Mutating a helical minibinder against a Streptomyces DUF6197 protein

The target was a DUF6197 family protein from Streptomyces, or possibly one domain of it.

Target sequence: MTALLARPSAADTTRGATALVAAADLLEQEEWHPFRNPLMDAIDRAVGYVPGKGGLKAENTTLAAWDLLCLHLGCEWAGDWERQSGRTQVEVLSALRGAAKAVRG

Starting binder sequence: HLSKEEQKKLHLKKLLYDWFEKAWIAVKYAKAAGEDDAAKKIVAEWAPIILGEVKPGNHDSVLEILRKILNLEIKSNKELFKLIDDMVDQ

Modelled complex:
Amino acid sequence: MTALLARPSAADTTRGATALVAAADLLEQEEWHPFRNPLMDAIDRAVGYVPGKGGLKAENTTLAAWDLLCLHLGCEWAGDWERQSGRTQVEVLSALRGAAKAVRG
Amino acid sequence: HLSKEEQKKLHLKKLLYDWFEKAWIAVKYAKAAGEDDAAKKIVAEWAPIILGEVKPGNHDSVLEILRKILNLEIKSNKELFKLIDDMVDQ
């Protein structure tokens, strides 16, 4: 699976990075679980993206955030990464926040 | 370097990966709990969302993937994503 769209807009990338931090905050408060409270759903909720009802802005933002996270982790799909045996909440929160920080420098 | 058309395909694939995977995982949990009616409802709720994003020519493929999900025939997300890729790339 290809990791990124060729050139997401700077605005989508900035909003994506913000969404990653917000998703980390949600999971820290709610407790992360790879199946019951997965990180990719938390990103969608942080963006306000709802499949089938989301506007283009929310859709582009959540896709940018997913791509930023996958790029940071060096993986094709963060869902696989978070479901790996032994994955911990500390690692998930660090990945989300680290991906956001990599964008901002 | 991706063309505009390749970018649109990739965009669609990522949405479908997410939507089909959510359906697949939710069905697996429902079936593990012995809740066959809940599994059917999950598929029924995702179907119009997914069908609304694909060409009519791909609708049979969407329904076949959902049937495989409901019947627990898909063993990994890699297998699922390949089915999606094959559908979109046709």

Every structure and every effect on binding described here came from computation, not from experiment.

The first round changed the binder's glutamate 21 to arginine, and the variant ranked far worse than the starting design, which served as the baseline. Glu21, in the first helix, had rested against the target's Trp77, hydrogen-bonded to it and formed a salt bridge with Arg83, although it also lay near the like-charged Asp80. The variant could not be placed reliably on the target. Reversing the charge may have turned the attraction to Arg83 into repulsion.

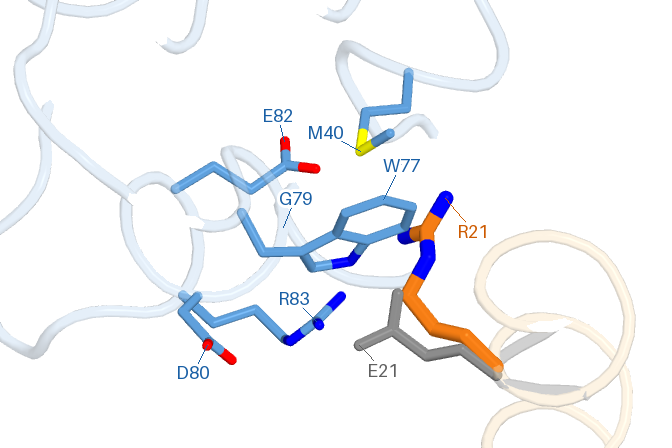
Glutamate 21 to arginine, overlaid on the baseline pose near the target's Trp77, Asp80 and Arg83, with the old side chain gray, the new one orange and target residues blue. Dashes in these pictures mark polar contacts in a single prediction; the text follows the consensus of the predictions, so the two can differ.

Round two changed glutamate 21 to leucine, which was predicted to weaken binding greatly. No dependable model of the complex emerged. Leucine has no charge to repel Arg83, but neither can its side chain form hydrogen bonds. Together, the two results suggested that this position needed a polar group suited to Trp77 and Arg83.

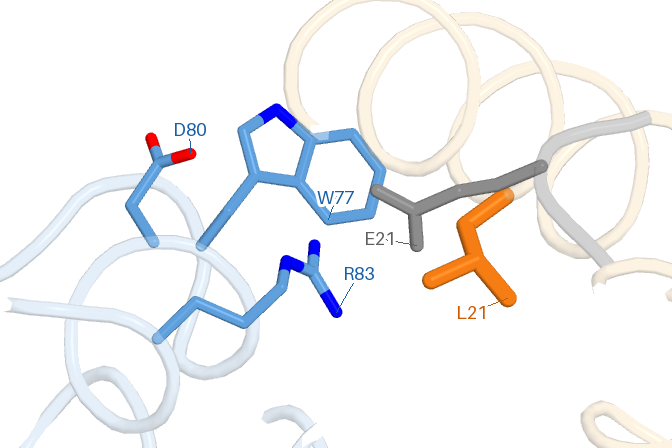
Glutamate 21 to leucine, with the target's Trp77, Asp80 and Arg83.

In round three, the binder's tryptophan 46 was changed to proline, and the result was far inferior by the score. Trp46, in the second helix, had lain against Pro51 in a target loop, and the variant had no well-defined binding position. Proline both removes the broad aromatic surface and disrupts helical backbone hydrogen bonding, so either the contact or the fold could have suffered.

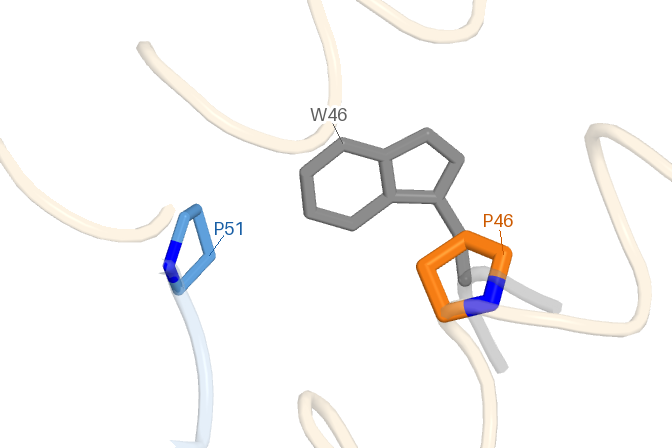
Tryptophan 46 to proline, overlaid on the baseline pose beside the target's Pro51.

Round four took leucine 15 to lysine and ranked far worse. Leu15, in the binder's first helix, had touched the target's Glu59 and Leu63. Lysine might have been expected to pair with Glu59, but the modelled complex was too uncertain to show whether it did. Losing the nonpolar contact with Leu63 may have been more than this design could absorb.

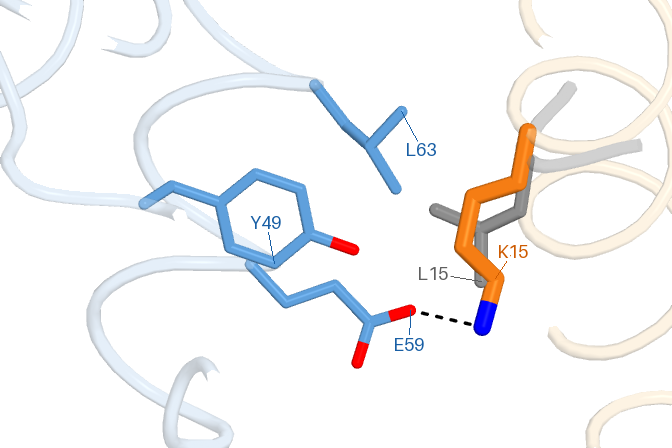
Leucine 15 to lysine, with the target's Tyr49, Glu59 and Leu63.

The fifth mutation, asparagine 77 to glutamate, was predicted to weaken binding sharply. The binder's Asn77, in the fourth helix, had formed a hydrogen bond with the target's Asp80. The variant's placement was unreliable, plausibly because a neutral amide able to donate a hydrogen bond had given way to a carboxylate facing another negative charge.

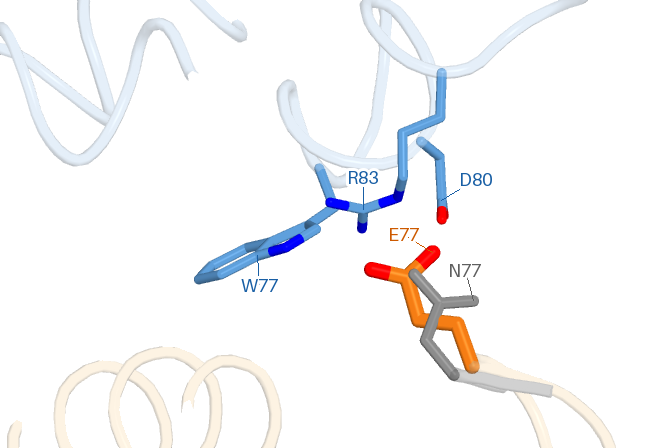
Asparagine 77 to glutamate, overlaid on the baseline pose near the target's Trp77, Asp80 and Arg83.

Round six changed tyrosine 17 to tryptophan, a variant that proved much inferior by the score. The binder's Tyr17 had sat against the target's Trp77, and with the larger ring no credible bound arrangement was found. Aromatic character alone was evidently insufficient, perhaps because the indole did not fit the space that the phenol had occupied.

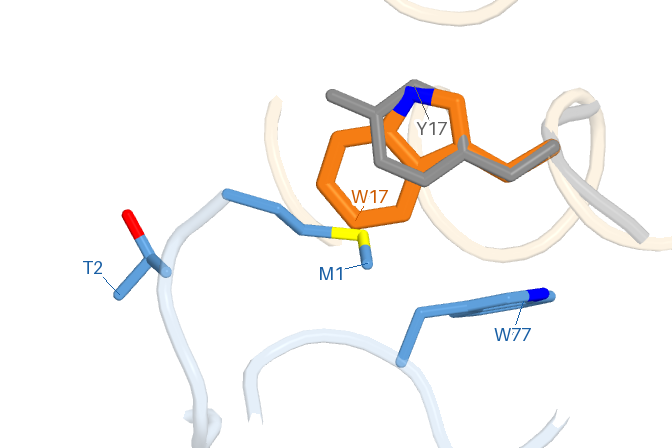
Tyrosine 17 to tryptophan, overlaid on the baseline pose near the target's Met1, Thr2 and Trp77.

With histidine 11 changed to methionine in round seven, the design ranked far worse. His11, early in the binder's first helix, had hydrogen-bonded to the target's Glu59 while touching both that residue and Leu63. Methionine could offer nonpolar surface but no comparable hydrogen bond. That loss was a likely cause, though the new complex was too poorly defined to confirm it.

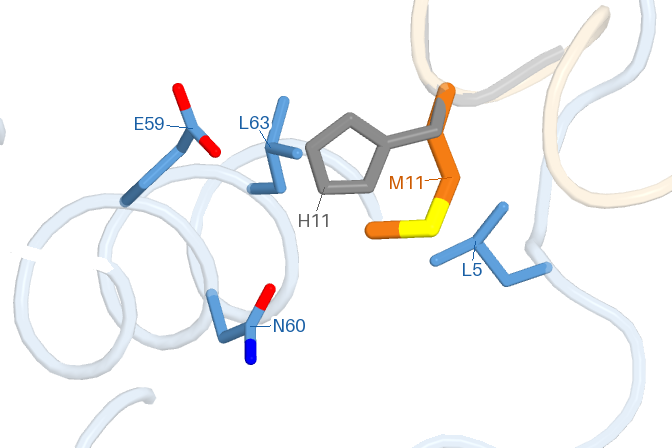
Histidine 11 to methionine, overlaid on the baseline pose near the target's Glu59 and Leu63.

Round eight changed lysine 14 to arginine, and binding was predicted to weaken severely. The binder's Lys14 had lain along the target's Leu63, forming a salt bridge with Asp67 and a hydrogen bond to the backbone of Ala3. Arginine kept the charge, yet the variant gave no trustworthy complex. Its broader guanidinium group may have fitted poorly, but the contacts did not settle the matter.

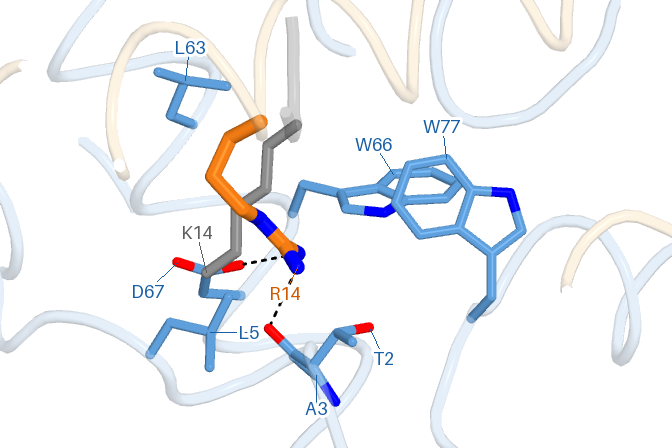
Lysine 14 to arginine, with the target's Ala3, Leu63 and Asp67.

In round nine, aspartate 18 was changed to serine, and the design ranked better. Asp18, in the middle of the binder's first helix, had touched the target's Trp66 and Trp77 while holding its negative charge close to Asp44. Serine kept both tryptophan contacts and carried no charge, so the gain probably came from relieving repulsion. The Ser18 design became the baseline.

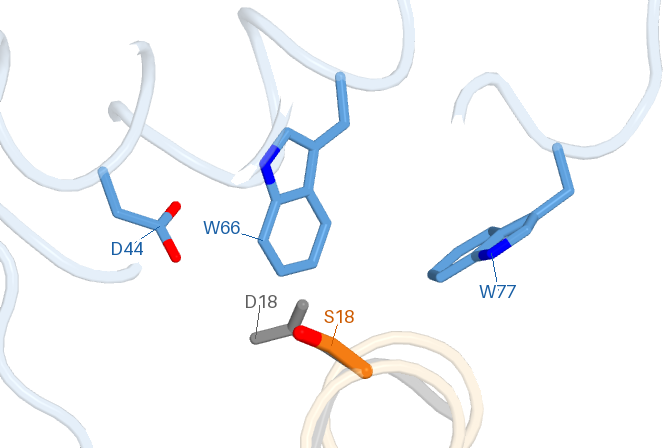
Aspartate 18 to serine, with the target's Asp44, Trp66 and Trp77.

Round ten changed leucine 15 to tryptophan and was far inferior to the new baseline by the score. The binder lost its well-defined position on the target. A rigid double ring may have been too bulky for the space that leucine had filled beside the target's Glu59 and Leu63.

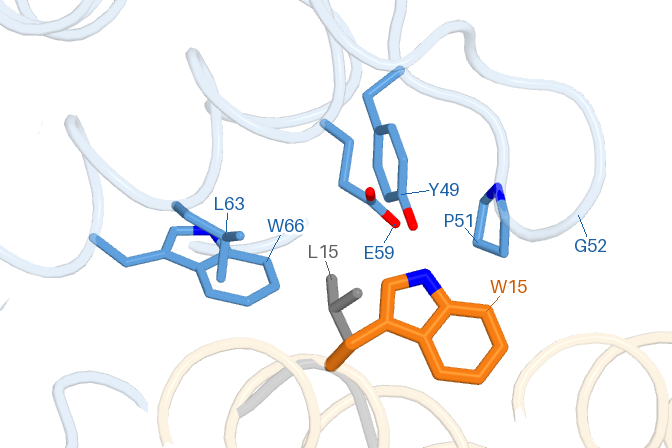
Leucine 15 to tryptophan, overlaid on the baseline pose near the target's Tyr49, Glu59, Leu63 and Trp66.

Round eleven changed leucine 15 to lysine, now alongside Ser18, and the variant ranked about level with the baseline. Lys15 gave up the contact with the target's Leu63 but stayed against Glu59 and formed a salt bridge with it, while the binder's Asn77 gained contact with Asp80. The new charge pair may have offset the lost nonpolar surface. Because the same mutation had ranked far worse alongside Asp18, removing that acid seemed to have made the interface more tolerant. Leu15 was retained.

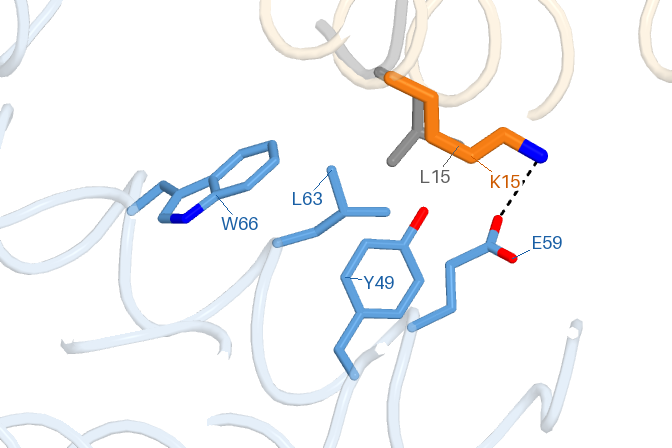
Leucine 15 to lysine, with the target's Tyr49, Glu59, Leu63 and Trp66.

The twelfth mutation, glutamine 7 to tyrosine, was predicted to weaken binding greatly. Gln7, near the start of the binder's first helix, had only grazed the target's Ala6, yet the variant could not be positioned with any certainty. So slight an original contact did not explain so large an effect.

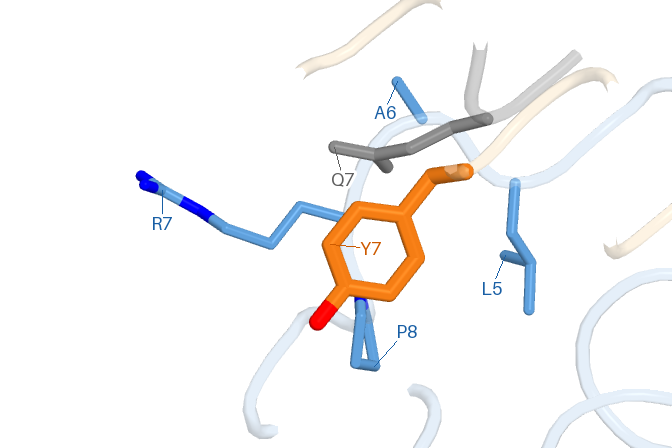
Glutamine 7 to tyrosine, with the target's Leu5, Ala6, Arg7 and Pro8.

In round thirteen, leucine 2 was changed to lysine, with essentially no change in rank. Leu2, in the loop at the binder's amino terminus, had touched the target's Leu5, whereas lysine made no consistent contact. This peripheral nonpolar contact apparently contributed little, and the mutation was not carried forward.

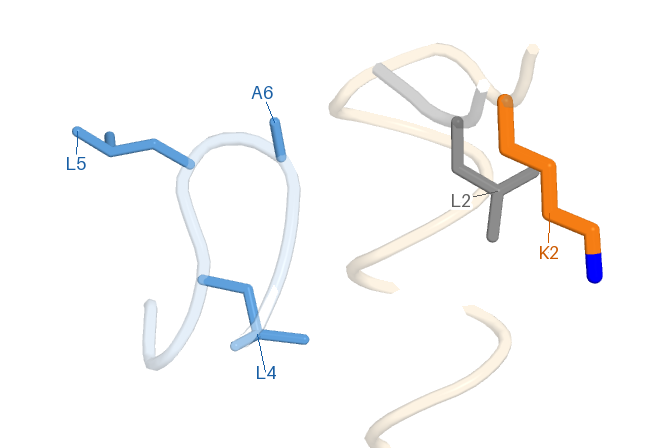
Leucine 2 to lysine, with the target's Leu4, Leu5 and Ala6.

Round fourteen changed leucine 15 to valine, and the variant ranked far worse. Its bound position was unresolved. Valine is shorter than leucine and less favorable in a helix, so it may have fallen short of the target's Glu59 and Leu63. On this baseline leucine and lysine had been tolerated but tryptophan and valine had not, suggesting that reach and flexibility mattered more than hydrophobicity alone.

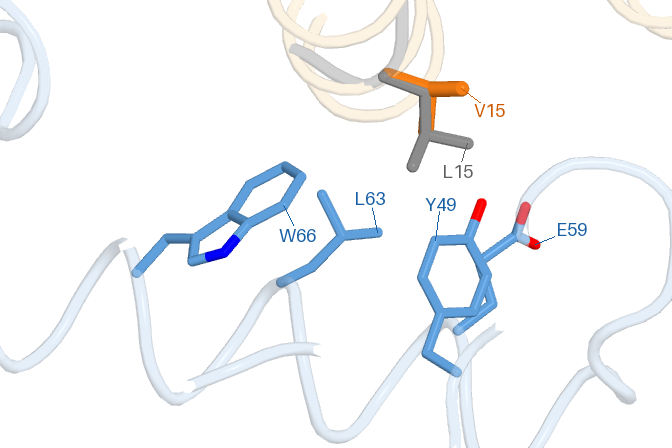
Leucine 15 to valine, overlaid on the baseline pose near the target's Tyr49, Glu59, Leu63 and Trp66.

Round fifteen took tryptophan 19 to methionine, which was superior by the score. Both side chains, projecting from the binder's first helix, touched the target's Pro51, and elsewhere the binder's Asn77 gained contact with Asp80. The slimmer, flexible methionine may have let the helices settle more comfortably, although the contacts offered no clear explanation. Met19 joined Ser18 in the baseline.

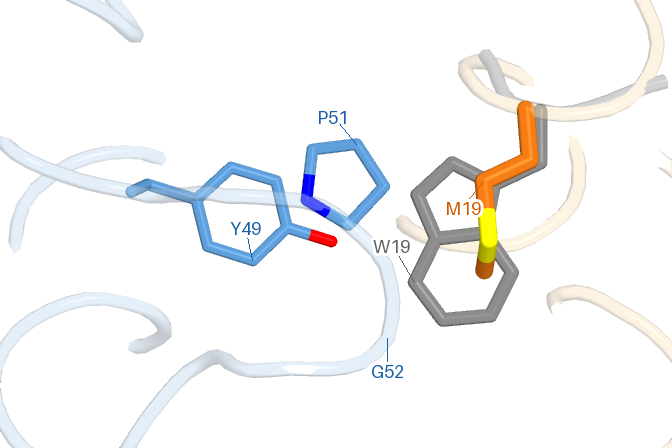
Tryptophan 19 to methionine, with the target's Tyr49, Pro51 and Gly52.

In round sixteen, glutamate 21 was changed to tyrosine, and predicted binding was about unchanged. Tyr21 lost the salt bridge with the target's Arg83, the hydrogen bond to Trp77 and the like-charge approach to Asp80. It lay against Trp77, Gly79 and Asp80, hydrogen-bonding to Asp80, Arg83 and the backbones of Gly79 and Asp80. Elsewhere, the binder's His11 gained contact with Glu59 and its Leu15 lost contact with Trp66. A neutral polar network could apparently stand in for the charge pair, but without an advantage, so Glu21 stayed.

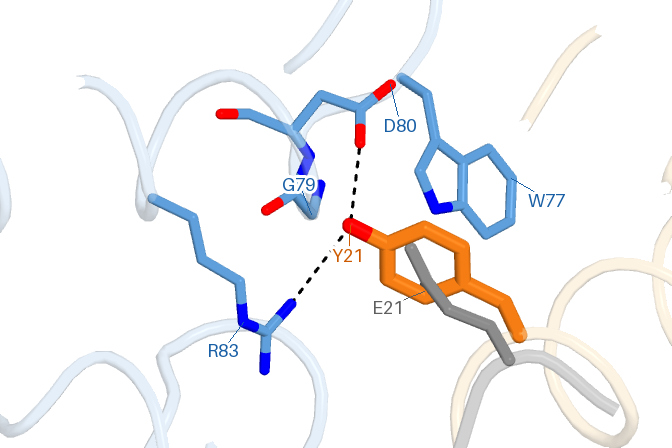
Glutamate 21 to tyrosine, with the target's Trp77, Gly79, Asp80 and Arg83.

Round seventeen changed serine 18 to arginine and was predicted to strengthen binding. In place of serine's contacts with the target's Trp66 and Trp77, Arg18 lay against Met40, formed a salt bridge with Asp44 and hydrogen-bonded to Thr62. The binder's Lys22 also gained contact with Met40, and its Tyr29 a hydrogen bond to Arg36. Meanwhile its Leu15 lost touch with Tyr49 and Trp66, and its Asn77 lost the added contact with Asp80. Position 18 had improved from negative to neutral to positive, which pointed to charge complementarity with Asp44 as the likely reason. Arg18 entered the baseline.

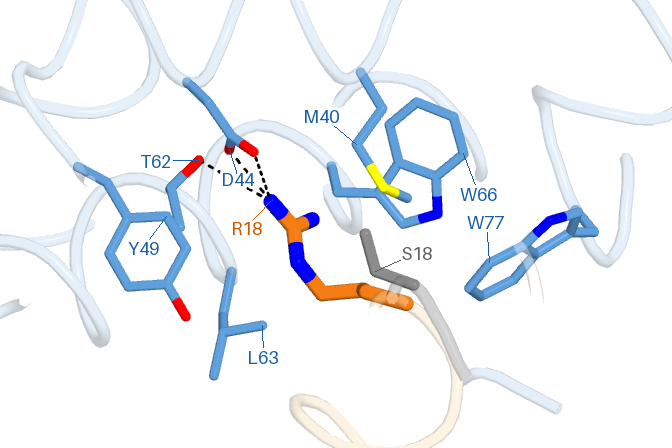
Serine 18 to arginine, with the target's Met40, Asp44, Thr62, Trp66 and Trp77.

Round eighteen changed glutamate 21 to tyrosine, now alongside Arg18, and the two designs were comparable by the score. The ring lay against the target's Trp77 and Gly79, with hydrogen bonds to Asp80, Arg83 and the Gly79 backbone. Once again these seemed only to balance the loss of glutamate's salt bridge and its hydrogen bond to Trp77, and the baseline kept Glu21.

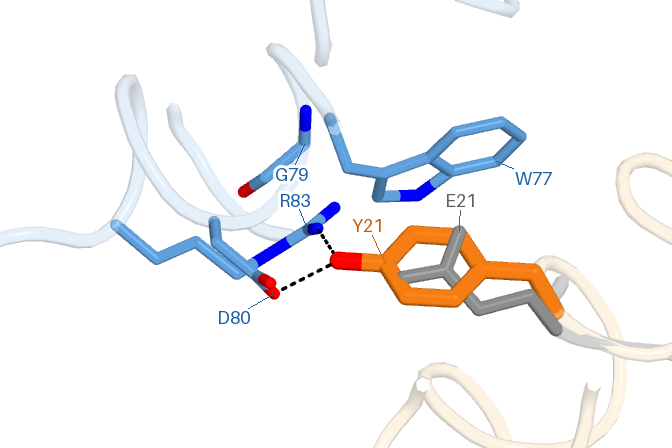
Glutamate 21 to tyrosine, with the target's Trp77, Gly79, Asp80 and Arg83.

In round nineteen, lysine 14 was changed to leucine, and the variant ranked about the same. Leucine preserved the contact with the target's Leu63 but lost the salt bridge with Asp67. That charge pair therefore appeared dispensable in this design, with the nonpolar part of the side chain perhaps doing the useful work. Lys14 was retained.

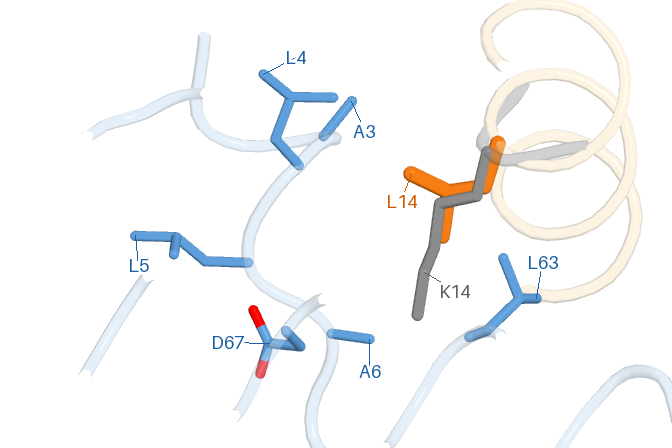
Lysine 14 to leucine, with the target's Ala3, Leu63 and Asp67.

The best design overall was the baseline from round seventeen. It differed from the start by aspartate 18 to arginine and tryptophan 19 to methionine, ranked far better, and had a confidently predicted interface.

Final binder sequence: HLSKEEQKKLHLKKLLYRMFEKAWIAVKYAKAAGEDDAAKKIVAEWAPIILGEVKPGNHDSVLEILRKILNLEIKSNKELFKLIDDMVDQ

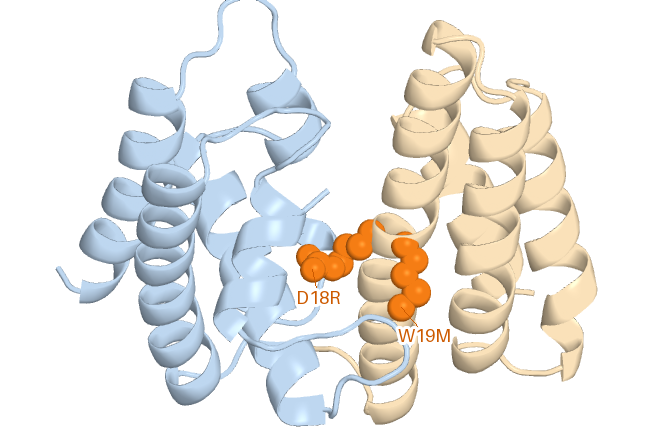
The whole final complex, with the target pale blue, the binder pale orange and the side chains that differ from the start shown as orange spheres.

The predictions favored a binder whose first helix carried most of the interface and matched the target's charges. Arginine at position 18 and lysine at 22 faced the target's acidic Asp44, with Lys22 also reaching Asp41 and both touching Met40. Position 11 favored histidine, hydrogen-bonded to Glu59, over methionine. Position 21 suited glutamate or tyrosine, each able to make polar contacts with Arg83 while resting against Trp77.

Among the nonpolar contacts, the predictions favored methionine over tryptophan at binder position 19, beside the target's Pro51, which the binder's Trp46 and Ile49 also touched. Near the target's Leu63, leucine or lysine served at positions 14 and 15, although lysine at 15 was tolerated only once Asp18 was gone. The binder's Tyr17 and Phe81 covered the target's Trp77, and its Ile25 and Tyr29 met Phe35, though of these only Tyr17 was varied.

The predictions disfavored acids at binder positions 18 and 77, opposite the target's Asp44 and Asp80, and proline at 46. They also disfavored tyrosine at 7, arginine at 14, tryptophan at 15 or 17, valine at 15, and arginine or leucine at 21. Many of these were tried only in the starting design, and lysine at 15 showed that a mutation's predicted cost could depend on the rest of the interface.